The surface this binder covered, on a FABP domain-containing protein from Rhabditida, was a mostly helical stretch of aromatic and small aliphatic side chains, flanked by lysine and arginine. The binder was an 83-residue minibinder that lay along it chiefly with its second helix. Every structure and binding effect here was computed, and none was measured.

The target sequence: MAEKKEYEFKWDGKEIKHRWDGFVKFGNASAVEMTGKNFDKWLKDAGVIDSKNITTTMTGIAFSKITGSKKKANFNETKDILAAVAEDRARKTKKDPQSK

The starting binder: SLEELKKELKRLIANFKIIKSRMQKRIEELKEKINEAKKNGGSEEEIEELEKEFDKAVKNLIFLQAMFALDEKELREKIKEAQ

A model of the two together, with the target as the first chain:
């Protein structure tokens, strides 16, 4: 009997892009790329952004680093921004002994 | 059906809580190992390997949280539409 693979998170464009599009279009049904505002909404809803470990200042820096003057992220750029946020989280956790 | 969607949401949330807890525990264990290696004069290679595992574990947790939020949002919207 095959085991369920629901714990493998793949950025492969399957159903993830459809769901990502939902956050892209929050507040603007015509949007086709992720804004920094909606990226932050997604990460707040996810519990990734909080007042302790990851702040909107950190996510804003990561977003700007990847998107530059465009100020919007396509699907693959969104993956890169999320990876950058994770790197920042890891650095902060290592420096703060009470951080998880 | 509405009932099937609600059951799937409950399973999604329950599975997420289990996986997140395990990943957070792994991260805490790695942080303690790094701290002990630094205090007890562990080699630079040992500490670097542990920090690499720590960075990977944090990245996996962040991606898990982000992907769970996408799945939860989609399921809650389907439930709202079915009501």
């Amino acid at each position: 009997m095959a085991e369920k693979k629901e714990y493998e998170f793949k950025w492969d464009g399957k159903e993830i892009k459809h769901r990502w599009d939902g956050f892209v279009k929050f507040g603007n049904a015509s949007a086709v790329e992720m804004t920094g505002k909606n990226f932050d909404k997604w990460l707040k809803d996810a519990g990734v952004i909080d007042s302790k470990n990851i702040t909107t200042t950190m996510t804003g820096i990561a977003f700007s680093k990847i998107t530059g003057s465009k100020k919007k992220a396509n699907f693959n750029e969104t993956k890169d921004i999320l990876a950058a946020v994770a790197e920042d989280r890891a650095r902060k956790t290592k420096k703060d002994p009470q951080s998880k | 059906s509405l009932e099937e969607l609600k059951k799937e949401l409950k399973r999604l949330i329950a599975n997420f809580k289990i996986i997140k807890s395990r990943m957070q525990k792994r991260i805490e264990e790695l942080k303690e190992k790094i701290n002990e290696a630094k205090k007890n004069g562990g080699s630079e290679e040992e500490i670097e390997e542990l920090e690499k595992e720590f960075d990977k574990a944090v990245k996996n947790l962040i991606f898990l949280q982000a992907m769970f939020a996408l799945d939860e949002k989609e399921l809650r919207e389907k439930i709202k539409e079915a009501q």

Each mutant was compared with its parent, the best design up to that point. Substitutions were always in the binder, and the residues they touched belonged to the target.

We began on the second helix, with glutamate 51 to methionine and aspartate 71 to asparagine. Glu51 had rested against Lys94, and Asp71 had formed a salt bridge with Arg19. Predicted affinity improved, and this mutant became the parent. Met51 stayed on Lys94, while Asn71 hydrogen-bonded to Arg19 and lay against it. Methionine may suit lysine's greasy stem, but either substitution could have been responsible.

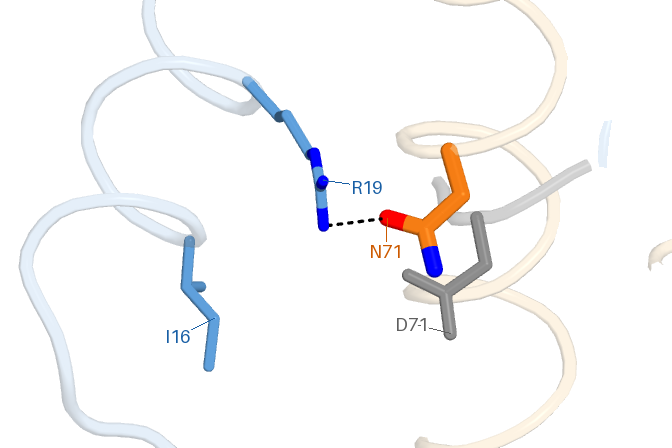
Aspartate 71 to asparagine near Ile16 and Arg19, with the old side chain gray, the new one orange and target residues blue. Throughout, dashed lines are the polar contacts of just the one model drawn; some don't hold up in repeat predictions, and the text doesn't count them.

Next came phenylalanine 54 to tyrosine, where the ring had covered Ala90 and Thr93, and asparagine 71 to glutamate, at the hydrogen bond to Arg19. Carrying both, the binder was severely impaired in modelled binding. No reliable complex emerged, so no contacts could explain why such modest changes cost so much.

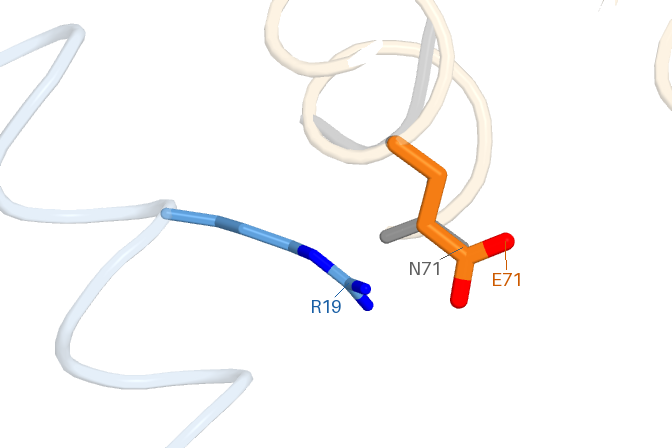
Asparagine 71 to glutamate beside Arg19, overlaid on the parent's pose.

Methionine 51 to glutamate, against Lys94, was paired with glutamine 65 to lysine. Gln65 had touched Val48 and hydrogen-bonded to the backbone of Ala46 and Gly47. Computed affinity came out about even, and the parent stayed. Glu51 only grazed Lys94, and Lys65 kept Val48 without the hydrogen bonds, suggesting that those bonds were dispensable here.

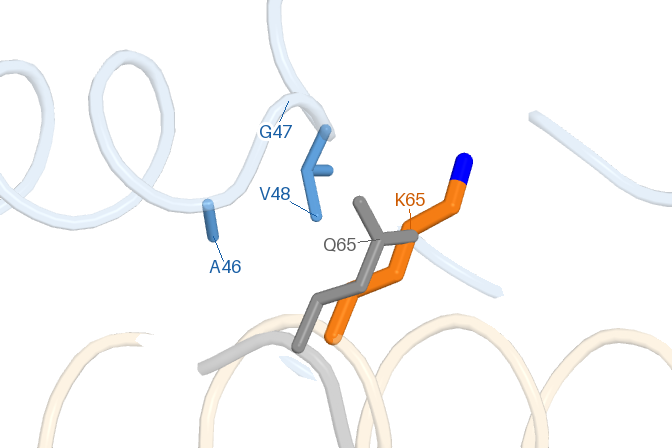
Glutamine 65 to lysine near Ala46, Gly47 and Val48.

Then we had alanine 66 to aspartate and glutamate 74 to phenylalanine. Ala66 had nestled against Trp42 and Leu82, its backbone hydrogen-bonded to Trp42, and Glu74 had formed a salt bridge with Arg19. The short version was likely much worse binding. The binder could not be placed with confidence. Burying a carboxylate and removing a salt bridge were both plausible costs.

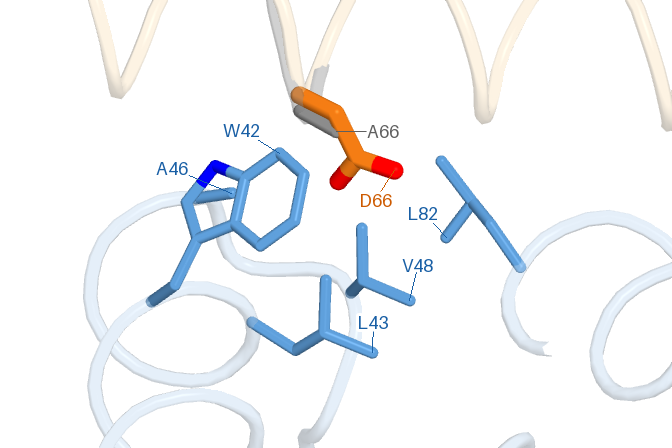
Alanine 66 to aspartate among Trp42, Val48 and Leu82, overlaid on the parent's pose.

Another mutant combined phenylalanine 63 to alanine with glutamate 74 to aspartate, again opposite Arg19. Phe63 had reached Phe9, Trp11, Lys79, Leu82 and Ala83. In the model, the pair strongly disfavored complex formation. There was no dependable structure, but since aspartate kept the charge, I suspected the hollow left by the ring.

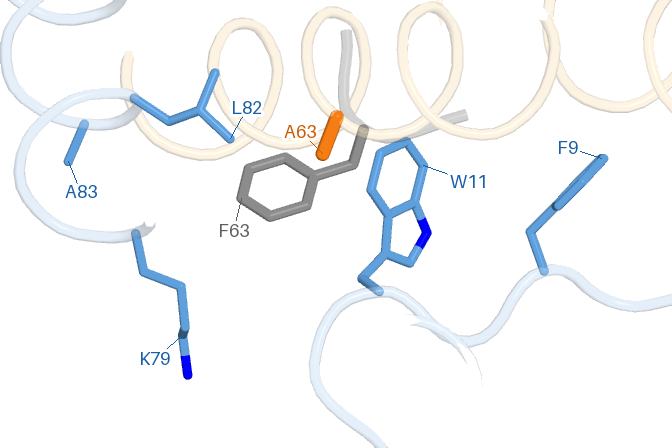
Phenylalanine 63 to alanine among Phe9, Trp11, Lys79, Leu82 and Ala83.

Lysine 56 to isoleucine changed a residue that only brushed Glu6 and Glu8, while glutamate 74 to valine changed Arg19's salt-bridge partner. The model returned badly impaired binding. The arrangement was uncertain; losing the acid may have mattered, and both new side chains branch close to the backbone, which helices tend to dislike.

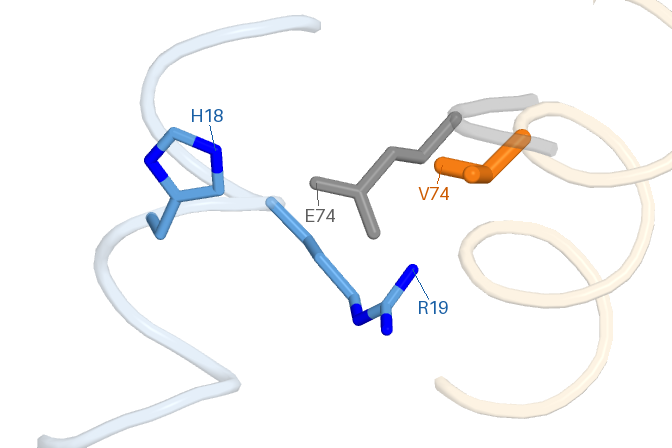
Glutamate 74 to valine near His18 and Arg19.

Methionine 51 to isoleucine and glutamine 65 to leucine revisited the contacts with Lys94 and with Ala46, Gly47 and Val48. Predicted affinity declined steeply, leaving no credible complex. Since the mutant with Lys65 had managed without the hydrogen bonds, their loss alone seemed a poor explanation. Branched shapes may have fitted badly.

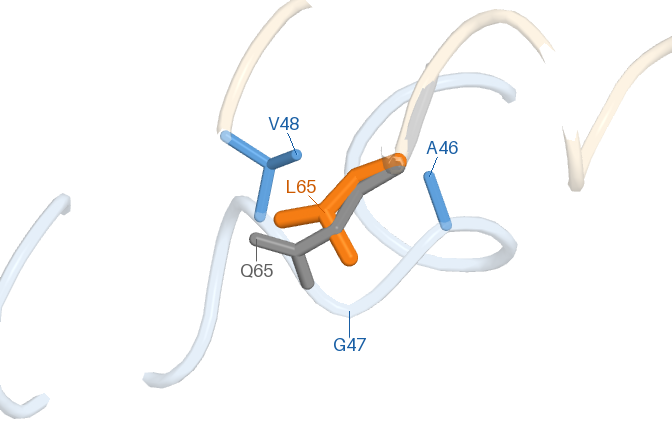
Glutamine 65 to leucine near Ala46, Gly47 and Val48, overlaid on the parent's pose.

Glutamine 65 to arginine, at that same site, came with leucine 70 to isoleucine. Leu70 had lain among Arg19, Trp20, Phe23 and Trp42. This binder was greatly weakened in computed binding, and its position was unresolved. Isoleucine's different branching might have misfitted the aromatic cluster, or arginine's broad tip might have crowded its neighbors.

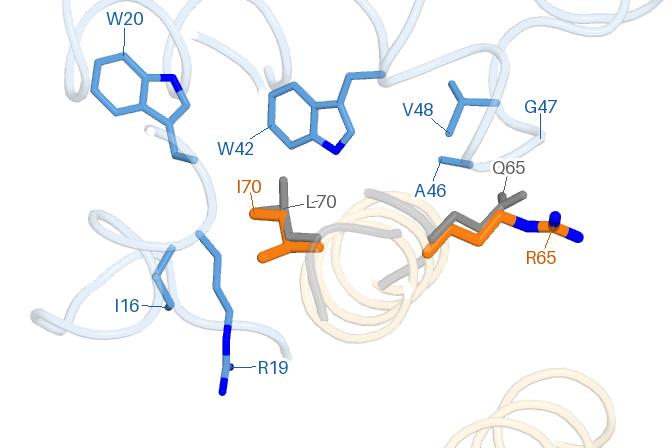
Leucine 70 to isoleucine and glutamine 65 to arginine near Trp20, Trp42 and Val48, overlaid on the parent's pose.

We then saw lysine 31 to phenylalanine, on the first helix, and lysine 73 to phenylalanine. In the parent, Lys31 had no lasting contact, and Lys73 leaned on Phe23. Modelled affinity came out ahead, making this the new parent. Phe31 settled on Thr93 and Pro97, and Phe73 on Phe23 and Phe26. The rings probably buried more nonpolar surface at both ends of the site, although the binder's Met67 lost Trp42 and its Leu70 lost Arg19.

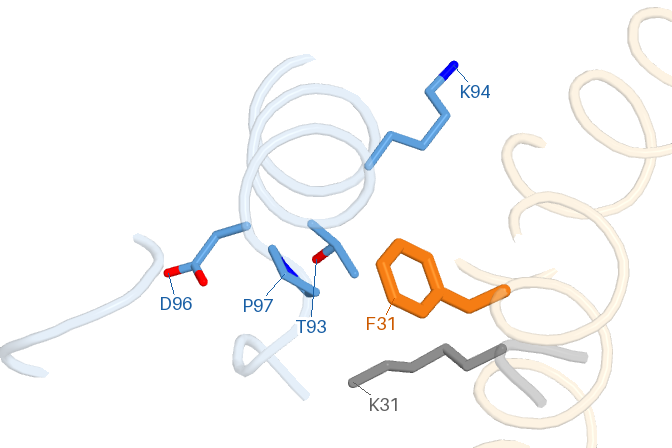
Lysine 31 to phenylalanine near Thr93 and Pro97.

Methionine 23 to alanine, methionine 51 to glutamate and glutamate 74 to aspartate followed. Met23 had no steady partner, Met51 skimmed Lys94, and Glu74 held Arg19 and hydrogen-bonded to His18. The prediction was likely no change, so the parent remained. Ala23 stayed free, Glu51 lay on Lys94, and Asp74 kept the salt bridge but lost His18. A shorter acid apparently sufficed, which pointed back to Phe63 in the earlier pairing.

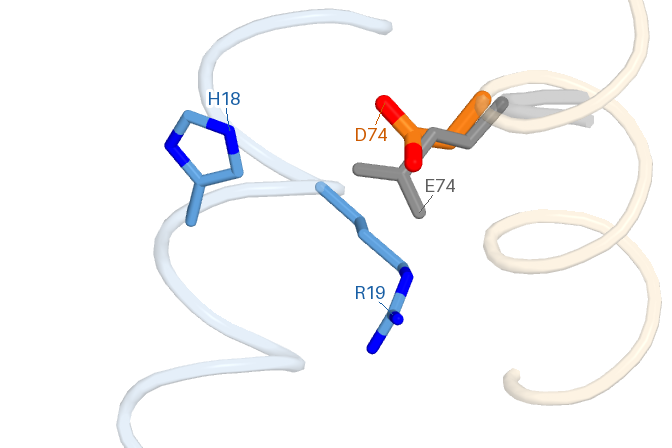
Glutamate 74 to aspartate near His18 and Arg19.

Glutamate 28 to asparagine altered a first-helix residue without stable contacts, and phenylalanine 73 to leucine altered the ring on Phe23 and Phe26. Together they were predicted to disfavor the complex heavily. Asn28 grazed Lys100, and the binder's Leu70 regained Arg19, but Leu73 reached only Phe23. Losing Phe26 was the likelier cause, though it was not isolated.

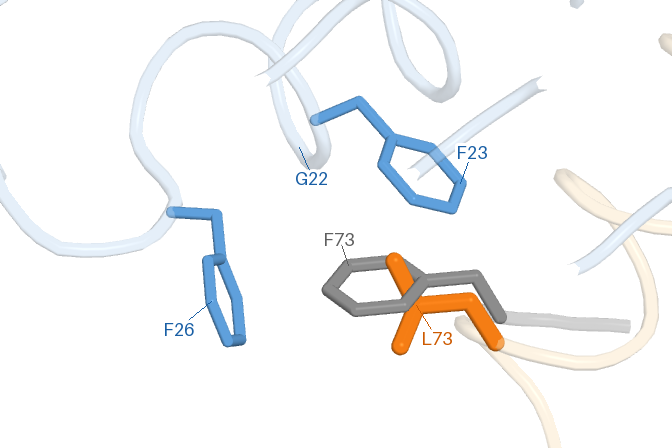
Phenylalanine 73 to leucine near Gly22, Phe23 and Phe26.

Glutamate 28 to lysine, at that unengaged position, accompanied aspartate 55 to glycine, where a salt bridge had run to Lys94. The model gave essentially unaltered binding, and we kept the parent. Lys28 found no steady partner, Gly55 merely brushed Ala90, and the binder's Phe54 lost Ala90. This salt bridge seemed to contribute little, perhaps because water competed for it.

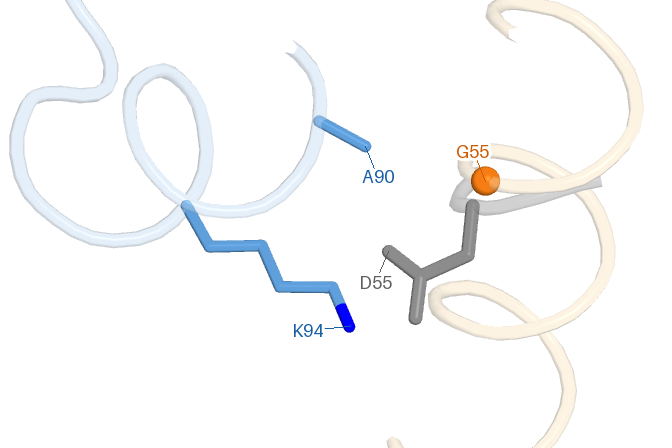
Aspartate 55 to glycine near Ala90 and Lys94.

Next were phenylalanine 31 to tryptophan, phenylalanine 54 to tyrosine and isoleucine 62 to tryptophan. Phe31 had covered Thr93 and Pro97; Phe54, Ala90, Thr93 and Lys94; and Ile62, Val48, Leu82, Ala86 and Arg89. Computed affinity fell sharply, with no trustworthy structure. All three added bulk, and enclosed position 62 probably had the least room.

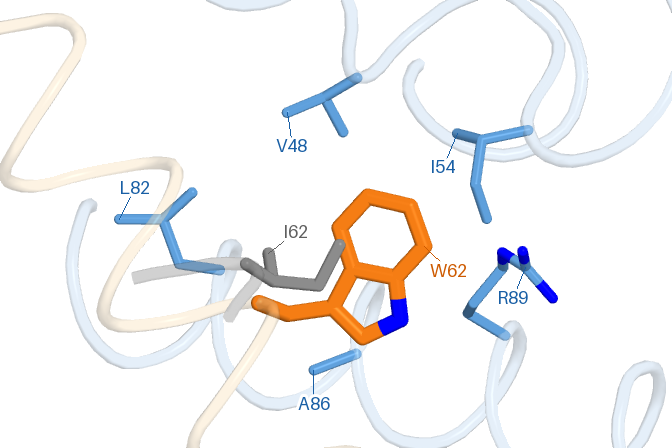
Isoleucine 62 to tryptophan among Val48, Leu82, Ala86 and Arg89.

Isoleucine 62 to tryptophan appeared again in that pocket, with lysine 56 to tryptophan at a position now lacking steady contacts. This binder was severely impaired in predicted binding and could not be reliably positioned. The shared Trp62 strengthened the case for overcrowding, without proving it.

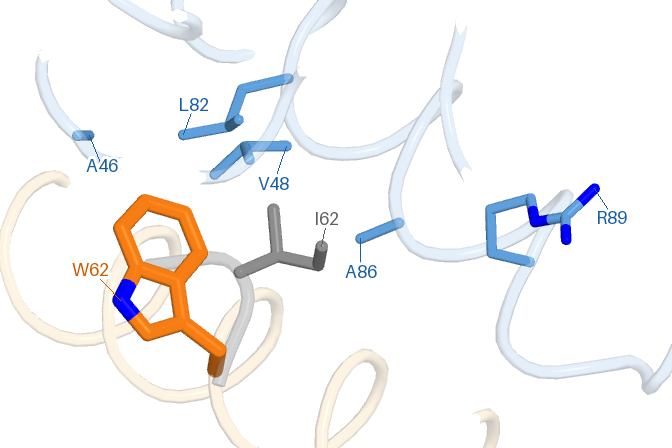
Isoleucine 62 to tryptophan among Ala46, Val48, Leu82, Ala86 and Arg89.

Phenylalanine 31 to leucine, on Thr93 and Pro97, joined lysine 56 to glutamine, clear of the target, and alanine 66 to leucine, against Trp42 and Leu82. Modelled affinity came out far behind. Leu31 kept only Pro97, Gln56 stayed free, and Leu66 touched Val48 and Leu82 but lost Trp42 and its hydrogen bond. The binder shifted, pulling its Phe54 off Lys94, Ile62 off Leu82 and Gln65 off Ala46. Leu66 may have wedged the helix away.

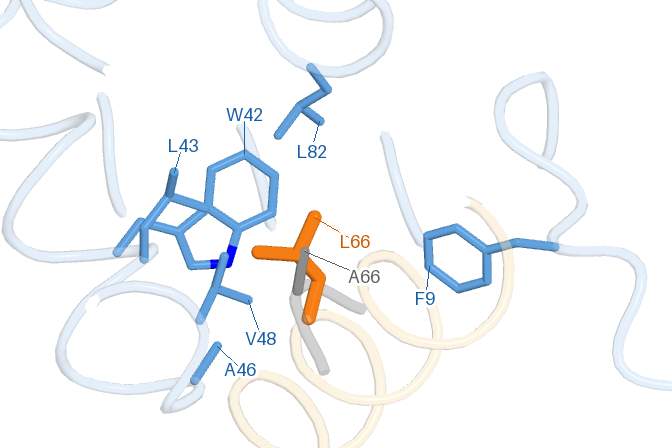
Alanine 66 to leucine among Trp42, Val48 and Leu82.

Phenylalanine 63 to tyrosine came with alanine 66 to tyrosine. Phe63 had lain among Trp11, Lys79, Leu82 and Ala83, and Ala66 against Trp42 and Leu82. The prediction was much poorer binding, without a convincing complex. Position 66 probably lacked room for a ring, though a buried hydroxyl at 63 could also have hurt.

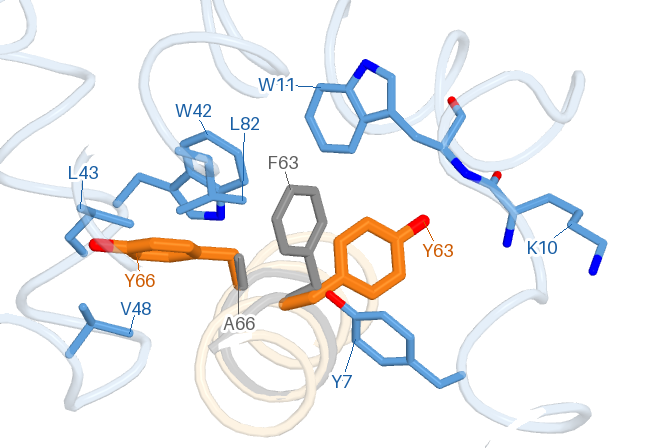
Phenylalanine 63 to tyrosine and alanine 66 to tyrosine near Trp11, Trp42 and Leu82, overlaid on the parent's pose.

Leucine 12 to aspartate, at a first-helix position with no steady contact, was combined with phenylalanine 54 to tyrosine and asparagine 71 to glutamate. Phe54 had touched Ala90, Thr93 and Lys94, and Asn71 had touched Arg19. In the model, this mutant favored complex formation and replaced the parent. Asp12 stayed free, and Tyr54 and Glu71 kept the same partners, so contacts did not explain the gain. Those two substitutions had fared badly together earlier; perhaps Asp12 or the added phenylalanines changed their effect.

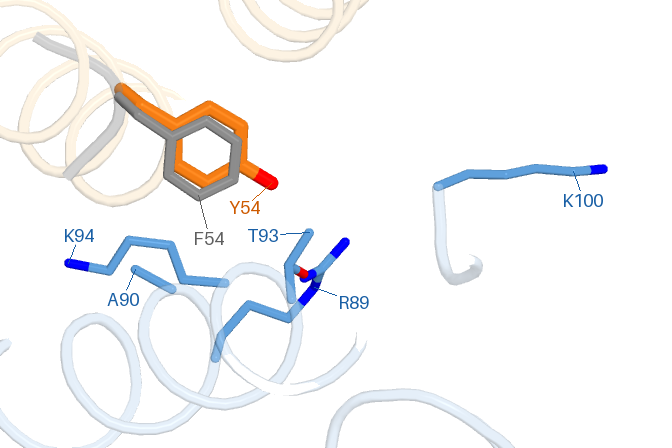
Phenylalanine 54 to tyrosine near Ala90, Thr93 and Lys94.

That mutant was the best overall, with a confidently modelled interface and far better predicted binding than the start. It carried Asp12, Phe31, Met51, Tyr54, Glu71 and Phe73.

The final binder: SLEELKKELKRDIANFKIIKSRMQKRIEELFEKINEAKKNGGSEEEIEELMKEYDKAVKNLIFLQAMFALEEFELREKIKEAQ

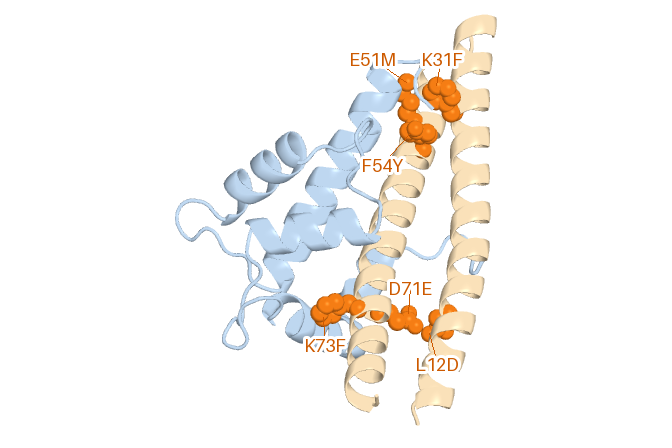
The final complex, with the target pale blue, the binder pale orange and side chains that differ from the start as orange spheres.

So what did this target want? The predictions favored a closely fitted nonpolar core on the binder's second helix: Ile62 between Val48 and Leu82, Phe63 against Trp11, a small Ala66 on Trp42, and Leu70 among Trp20, Phe23 and Trp42. Around it they favored aromatic rings, with the binder's Phe31 on Thr93 and Pro97, Phe73 on Phe23 and Phe26, and phenylalanine or, depending on background, tyrosine at 54. They also favored an acid at binder position 74, facing Arg19.

Binder positions 51 and 55 looked more forgiving, and 65 accepted glutamine or lysine. The predictions argued against enlarging or charging 66, tryptophan at 62, stripping the ring from 63 or 73, and nonpolar residues at 74. Because substitutions always came in groups, each of these preferences remained an inference.